# Designing a nanobody against a Micromonospora flavin reductase

Target, a Micromonospora flavin reductase or possibly one domain of it: MWTCDACGRDWPCPATRATPTDAARRATLIPEFSRITRRAIRDLRGRPGGPDPIAIVRRFLWFLPLTDEEARAVALRLR

Starting binder, a nanobody of 119 residues: EVQLLESGGGLVQPGGSLRLSCAASGRPISEYDIAWFRQAPGKERELVSEIEEDGTIDYADSVKGRFTISRDNSKNTLYLQMNSLKPEDTAVYYCNALGLTTDGALNYWGQGTLVTVSS

Residues are numbered sequentially along each chain, without an antibody numbering scheme. All structures and binding outcomes here are computer predictions, with no experimental measurement behind them.

The site is mostly helical and mixes arginines with nonpolar surface. In the starting complex, target Arg38 forms salt bridges with binder Asp33, Glu50 and Glu52, while target Arg77 lies among binder Phe37, Glu50, Asn96 and Leu98. The binder's CDR3 loop extends across target Ala73 and Val74 to Leu64, Ile30 and the helix bearing Arg26. Each variant is built on, and compared with, the parent sequence, meaning the best design up to that point.

## CDR3 and the edge of CDR1

The first variant is D33T/L100A. Binder Asp33, in CDR1, pairs with target Arg38 and makes a backbone hydrogen bond to Arg77. Binder Leu100, in CDR3, rests against target Ile30 and Leu64. Predicted affinity following D33T/L100A turns out much lower. The model cannot place this variant reliably, so its contacts are unknown. Alanine may be too short to reach the nonpolar patch, though either mutation could be responsible.

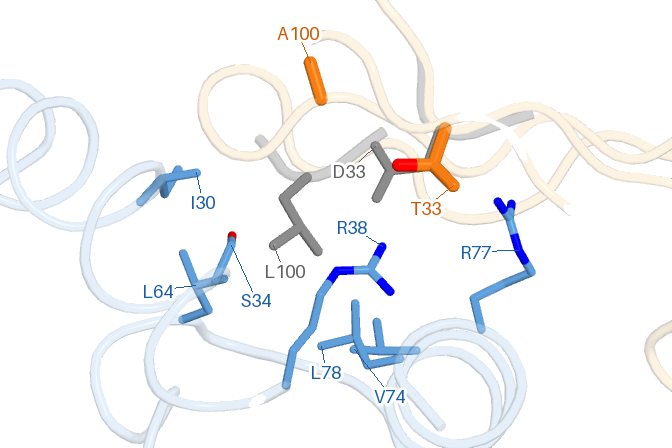
D33T/L100A laid onto the parent's pose near target Ile30, Arg38, Leu64 and Arg77, with old side chains gray, new ones orange and target residues blue. Only one of the repeated predictions is pictured each time, with dashes for its possible hydrogen bonds; the text follows the consensus of the predictions, so the two can differ.

L100A/T102Y combines the same shortening of Leu100 with a change at binder Thr102, which lies against target Ala23, Arg26 and Ala27 and has a backbone hydrogen bond to Arg26. The modelled interaction with the target suffers badly, and again no dependable structure emerges. Suspicion falls on L100A because both variants share it, but a tyrosine ring could also be too bulky so close to a helix.

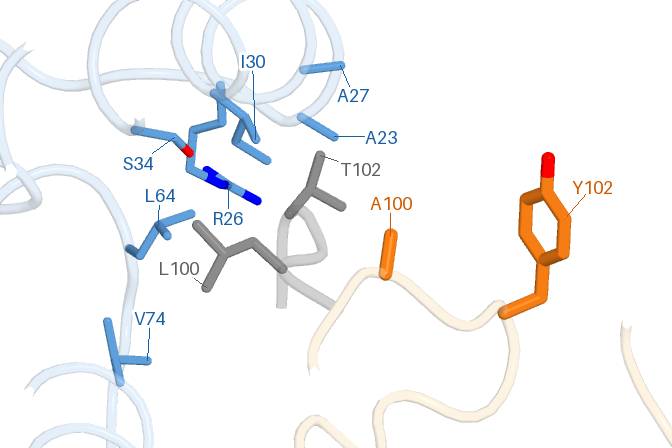
L100A/T102Y laid onto the parent's pose, with target Ala23, Arg26, Ala27, Ile30 and Leu64.

G104I puts a branched side chain on a binder glycine that grazes target Leu64, Pro65, Leu66 and Glu70. Per the model, G104I probably lowers affinity sharply. The bound arrangement is uncertain, but the effect belongs to this one mutation. Glycine fits tight spaces and adopts backbone angles that isoleucine resists, and the loop may depend on either property.

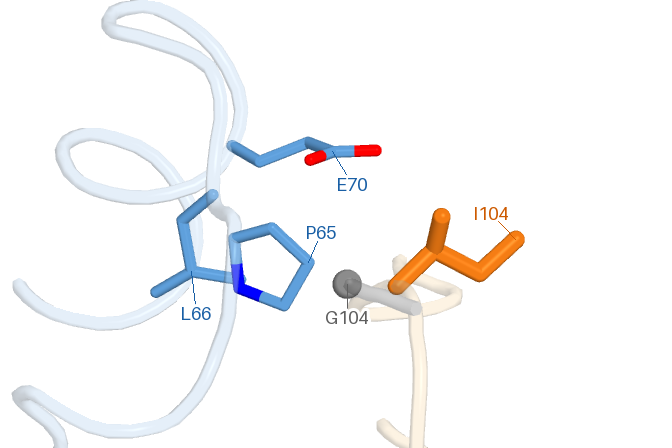
G104I beside target Pro65, Leu66 and Glu70.

## CDR1 beside the target's arginines

I34T makes binder Ile34, which only brushes target Arg77, smaller and more polar. The mutation is predicted to be roughly binding-neutral, and the starting design remains the parent sequence. Thr34 shows a backbone hydrogen bond to target Arg77, which apparently adds little.

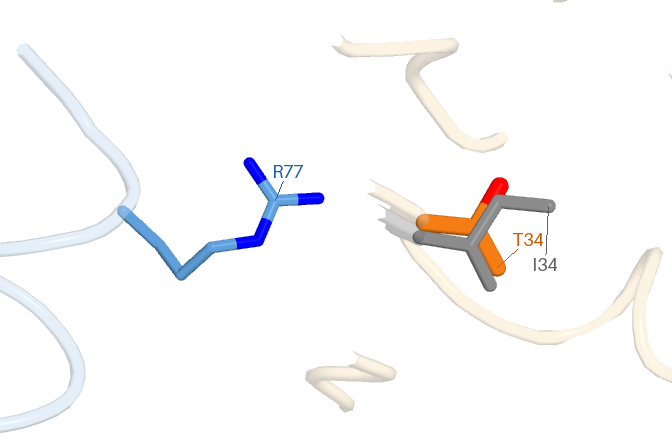
I34T next to target Arg77.

D33L replaces the binder aspartate that pairs with target Arg38 by a nonpolar residue of similar shape. Relative to the parent sequence, predicted binding improves, and D33L is carried forward. Leu33 keeps the backbone hydrogen bond to target Arg77 but gives up the salt bridge, and binder Leu100 loses contact with target Leu64.

These contacts do not explain the gain. One possibility is that, with binder Glu50 and Glu52 already near Arg38, another carboxylate costs more in lost hydration and charge repulsion than it returns. A salt bridge in a model is not always worth keeping.

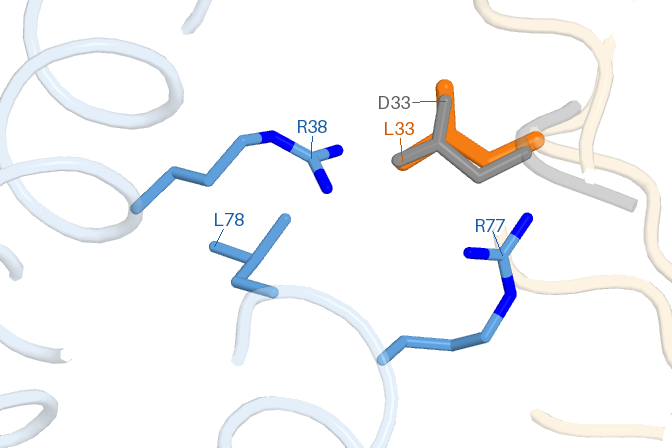
D33L with target Arg38, Arg77 and Leu78.

## The margins of the three loops

I34M/T101I alters binder Ile34, which now has a backbone hydrogen bond to target Arg77, and binder Thr101, which lightly touches target Ile30 and Leu64. Computed affinity following the pair turns out lower. Both new residues keep the contacts of the old ones. Elsewhere, binder Leu33 settles against target Arg77 and binder Leu100 regains target Leu64, but binder Leu47 and Glu50 lose their hold on target Arg79. That trade may be unfavorable, though it cannot be traced to either mutation alone.

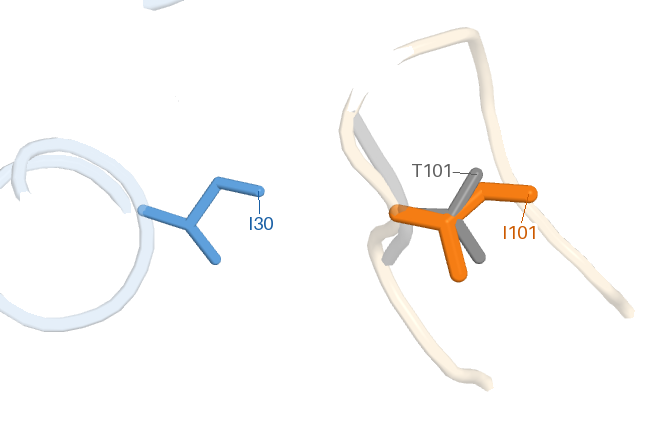
T101I, from I34M/T101I, beside target Ile30.

I51Y/T101I repeats the Thr101 mutation alongside one at binder Ile51, a CDR2 residue with no consistent target contact. The predicted interaction benefits, and both mutations join D33L in the parent sequence. Tyr51 only skims target Arg77, and Ile101 stays peripheral. The clearer change is at binder Glu53, which gains a hydrogen bond to target Ser34 and leans against Arg35. Tyrosine may reposition CDR2 so that Glu53 reaches this helix, although I51Y is not tested alone.

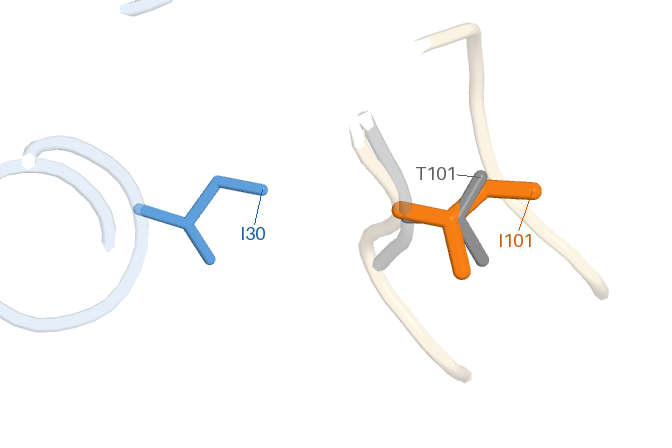
T101I, from I51Y/T101I, beside target Ile30.

E31L/G99R changes binder Glu31 in CDR1 and Gly99 in CDR3, neither of which has a lasting contact with the target. According to the model, the pair probably boosts affinity, and both are kept in the parent sequence. The new residues also stay clear of the target, while binder Leu100 recovers its packing against target Leu64. Replacing the adjacent glycine might steady Leu100, or the more positive net charge might matter indirectly. The two mutations' contributions cannot be separated.

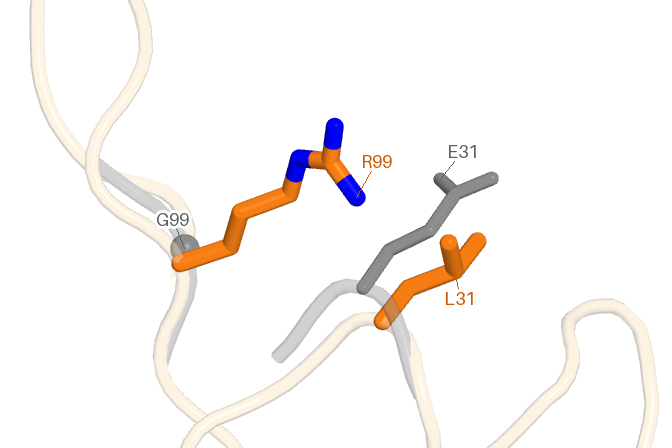
E31L/G99R, with no target residue near enough to be drawn.

## CDR2 and the flanks of CDR3

I34V/E53Q trims binder Ile34, now only in glancing contact with target Arg77, and neutralizes binder Glu53. That glutamate hydrogen-bonds to target Ser34, lies against Ser34 and Arg35, and forms a salt bridge with Arg38. The pair is a large loss for predicted binding. Gln53 retains only the packing against Ser34. Val34 makes a backbone hydrogen bond to target Arg77, and binder Leu100 loses target Leu61. Since glutamine is about the size of glutamate, the missing charge is a plausible cause, though Val34 may contribute.

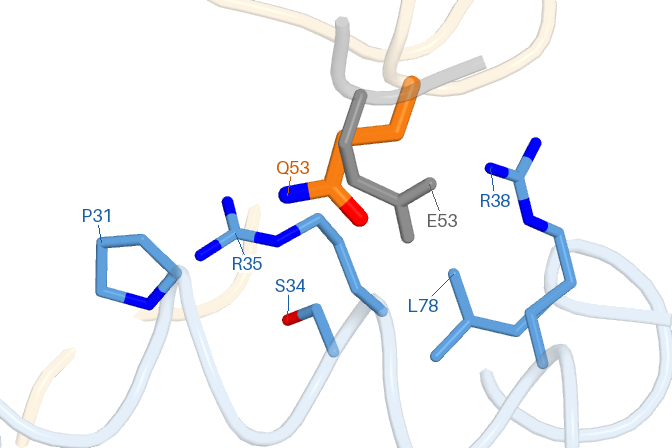
E53Q facing target Ser34, Arg35 and Arg38.

N107T changes a binder CDR3 asparagine that sits against target Ala73. Compared with the parent sequence, modelled binding is essentially unchanged, and the mutation is not adopted. Thr107 covers the same alanine, although binder Leu98 loses its own contact there. This spot seems to need only modest packing, which either side chain supplies.

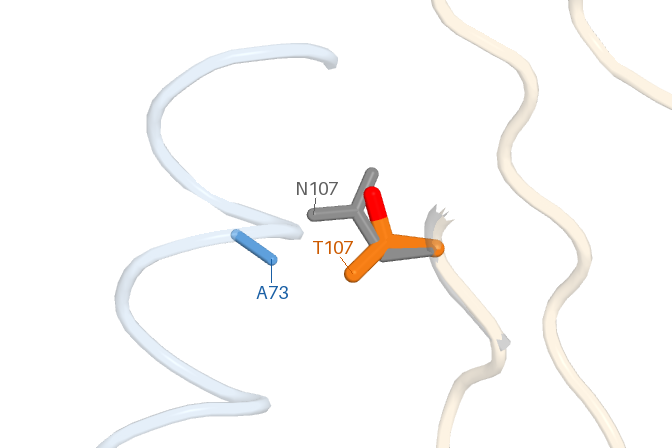
N107T against target Ala73.

I34L/D103E makes two conservative changes where contact is faint: binder Ile34 is near target Arg77, and binder Asp103, initially paired with target Arg26, now just brushes Pro65. Expected affinity turns out about the same, so the parent sequence stands. Leu34 makes the backbone hydrogen bond to target Arg77, and binder Ala35 gains contact with that arginine. Glu103 merely grazes target Pro65 and Glu70. Keeping the chemical character of both positions probably leaves little to gain or lose.

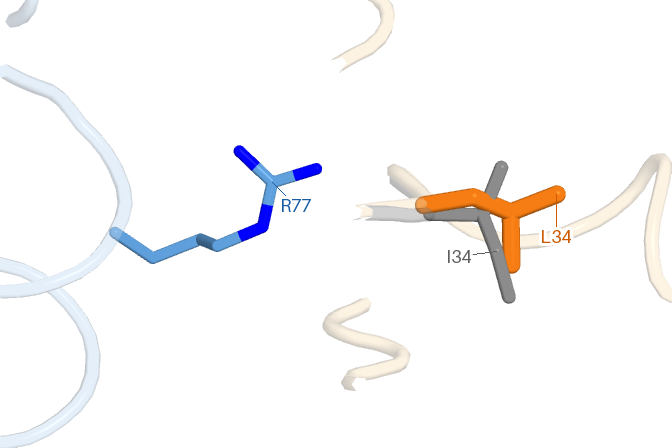
I34L next to target Arg77.

E53L/N96S replaces the binder glutamate that engages target Ser34, Arg35 and Arg38, together with binder Asn96, which touches and hydrogen-bonds to target Arg77. The computed interaction suffers heavily. Leu53 has no stable target contact, whereas Ser96 still hydrogen-bonds to Arg77 and adds a backbone bond. Target Arg38 loses its salt bridge with binder Glu50 and gains one with Glu52, and binder Trp109 leaves target Leu76. Leucine's inability to make glutamate's polar contacts is the likelier explanation, but N96S is not cleared.

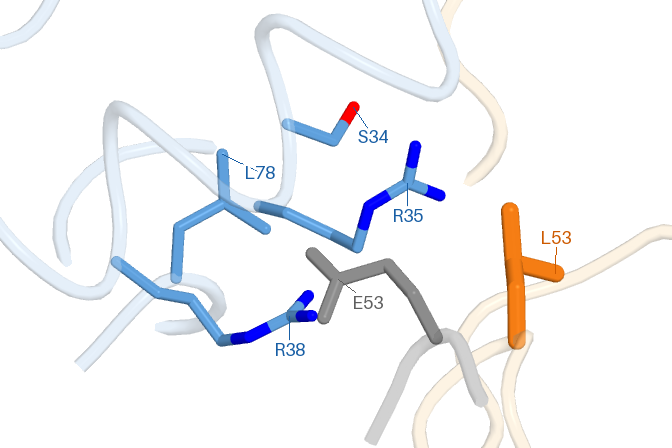
E53L with target Ser34, Arg35, Arg38 and Leu78.

## Where CDR1 meets CDR2

L33F/Y51N enlarges binder Leu33, which has a backbone hydrogen bond to target Arg77, and shrinks binder Tyr51, which hardly reaches that arginine. In the model, the pair probably lowers affinity by a wide margin. Both positions keep those contacts, yet binder Glu53 loses target Ser34 and Arg38, and binder Glu52 pairs with Arg38 instead. This fits the idea that Tyr51 supports Glu53 indirectly, although crowding by Phe33 could do similar harm.

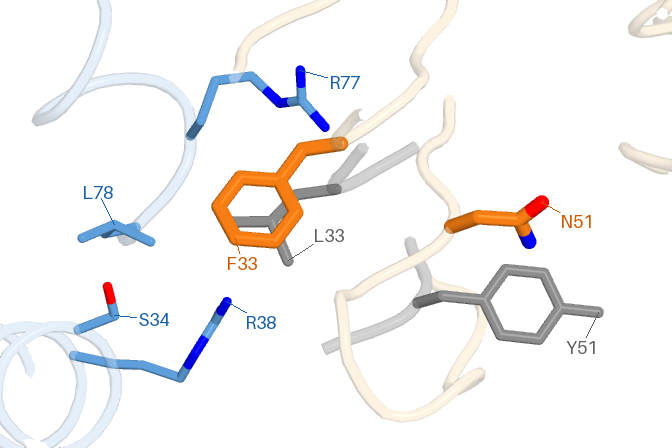
L33F/Y51N near target Ser34, Arg38, Arg77 and Leu78.

I34M/E53S changes binder Ile34, at the fringe of target Arg77, and shortens Glu53, the binder's link to target Ser34, Arg35 and Arg38. The combination is predicted to be a major loss for binding. Met34 makes the backbone hydrogen bond to Arg77, but Ser53 holds no target residue, and binder Glu52 switches its salt bridge from target Arg42 to Arg38. Serine is polar but uncharged, and perhaps too short. Met34 has now appeared in two variants with weaker predicted binding, so it may share the blame.

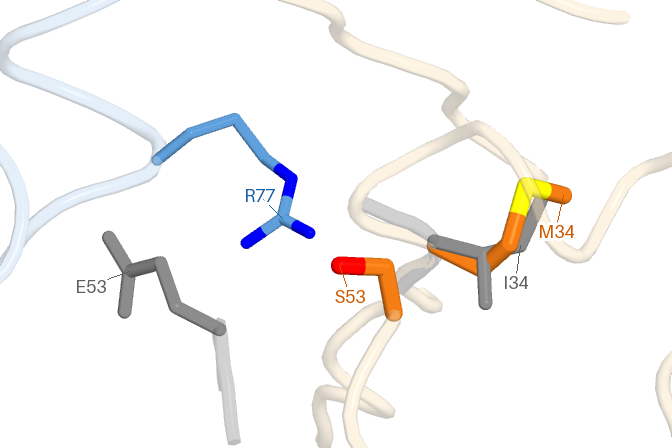
I34M/E53S with target Arg77, the parent binder laid onto the variant's pose.

L33F/Y51A returns to binder Leu33, with its backbone bond to target Arg77, and Tyr51, with its marginal contact there, this time cutting the tyrosine back to alanine. Against the parent sequence, predicted binding deteriorates severely. Phe33 keeps the backbone bond and Ala51 is out of contact. Binder Glu53 again loses target Ser34, while binder Glu52 moves from target Arg42 to Arg38. The repeated pattern suggests a displaced CDR2, but both variants contain Phe33, so neither isolates the role of Tyr51.

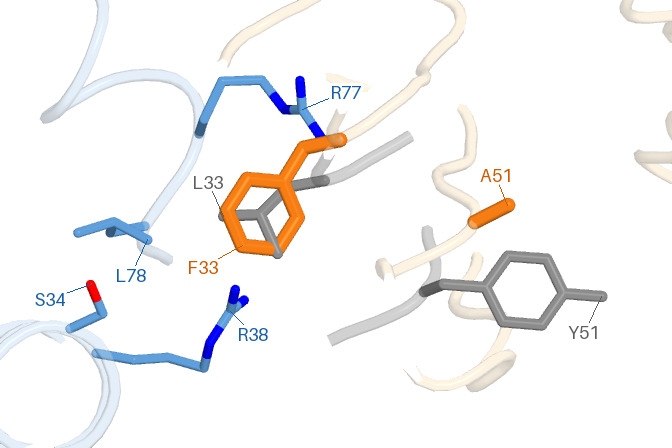
L33F/Y51A near target Ser34, Arg38, Arg77 and Leu78.

## Along the target's C-terminal helix and adjoining loop

L98I/G104E alters binder Leu98, which nestles against target Ala73, Val74 and Arg77, and binder Gly104, which skirts target Leu64 to Leu66 and Glu70. Modelled affinity following these mutations turns out far lower, with no trustworthy structure to inspect. As with G104I, a side chain at position 104 may not fit, and glutamate could also repel target Glu70. Isoleucine's different branching at position 98 might disturb packing as well.

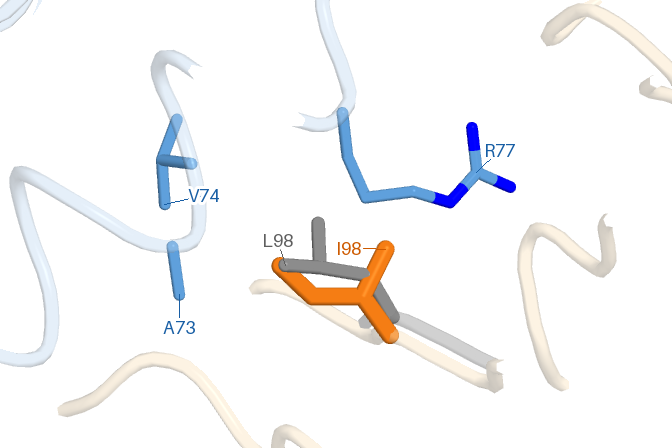
L98I against target Ala73, Val74 and Arg77.

L33E/D103L puts a charge on binder Leu33, backbone-bonded to target Arg77, and removes one from binder Asp103, loosely beside target Pro65. The predicted interaction suffers. Glu33 keeps the backbone bond and adds a salt bridge to Arg77, while Leu103 only brushes target Arg26 and Pro65. Meanwhile binder Glu53 loses target Ser34, and binder Glu52 trades target Arg42 for Arg38. The new salt bridge seems not to compensate for the rearranged CDR2 contacts, though removing Asp103 may carry its own cost.

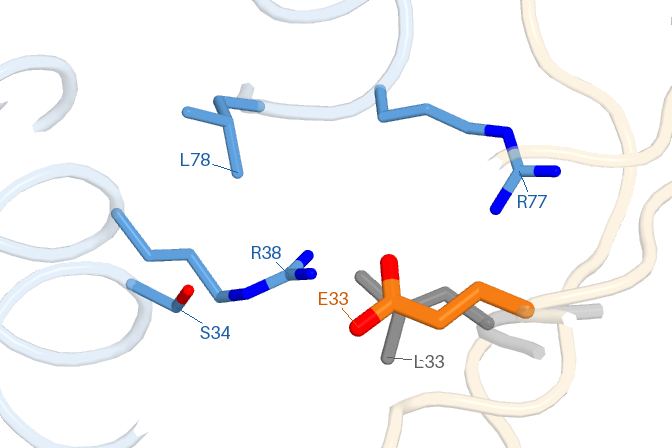
L33E with target Ser34, Arg38, Arg77 and Leu78.

## The whole interface

The best design overall is E31L/D33L/I51Y/G99R/T101I. Its predicted binding is far better than that of the starting nanobody, and its interface is modelled with confidence.

Final sequence: EVQLLESGGGLVQPGGSLRLSCAASGRPISLYLIAWFRQAPGKERELVSEYEEDGTIDYADSVKGRFTISRDNSKNTLYLQMNSLKPEDTAVYYCNALRLITDGALNYWGQGTLVTVSS

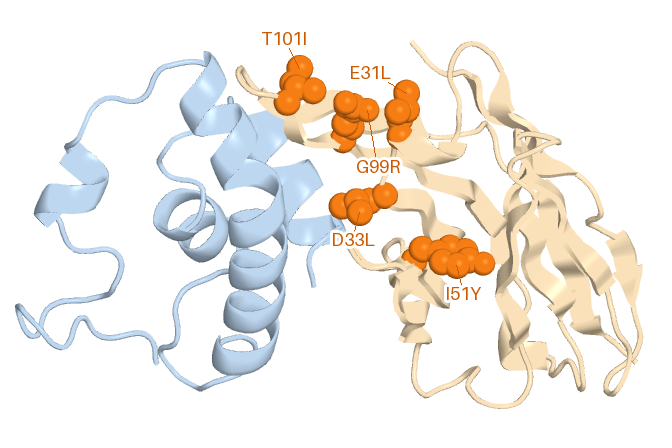
The final complex, with the target pale blue, the binder pale orange and the side chains that differ from the start as orange spheres.

The predictions favor an acidic CDR2 facing the target's arginines. Binder Glu50 pairs with target Arg38 and Arg77, binder Glu52 with target Arg42, and binder Glu53 with target Arg38 while also hydrogen-bonding to Ser34. Target Arg77 is further held by hydrogen bonds from binder Asn96 and the backbone at position 33, where leucine is preferred to aspartate.

They also favor nonpolar cover around these charges. Binder Phe37 and Trp109 meet target Leu76, binder Leu98 covers target Ala73, Val74 and Arg77, and binder Leu100 fills the patch around target Ile30, Leu61 and Leu64. Smaller binder residues finish the edges: Thr102 by target Arg26, Ala105 by target Glu70, and asparagine or threonine at 107 by target Ala73. The binder pairs Tyr51/Ile101 and Leu31/Arg99 appear to help indirectly, perhaps by positioning their neighbors.

The clearest thing to avoid, on these predictions, is a bulky side chain in place of binder Gly104. Replacing Glu53, shortening Leu100, and combining Phe33 with a smaller residue at 51 are also disfavored, although that evidence comes from paired mutations. Extra contacts to target Arg77 do not by themselves improve predicted binding, and they should not come at the expense of the CDR2 contacts with target Ser34, Arg38 and Arg42.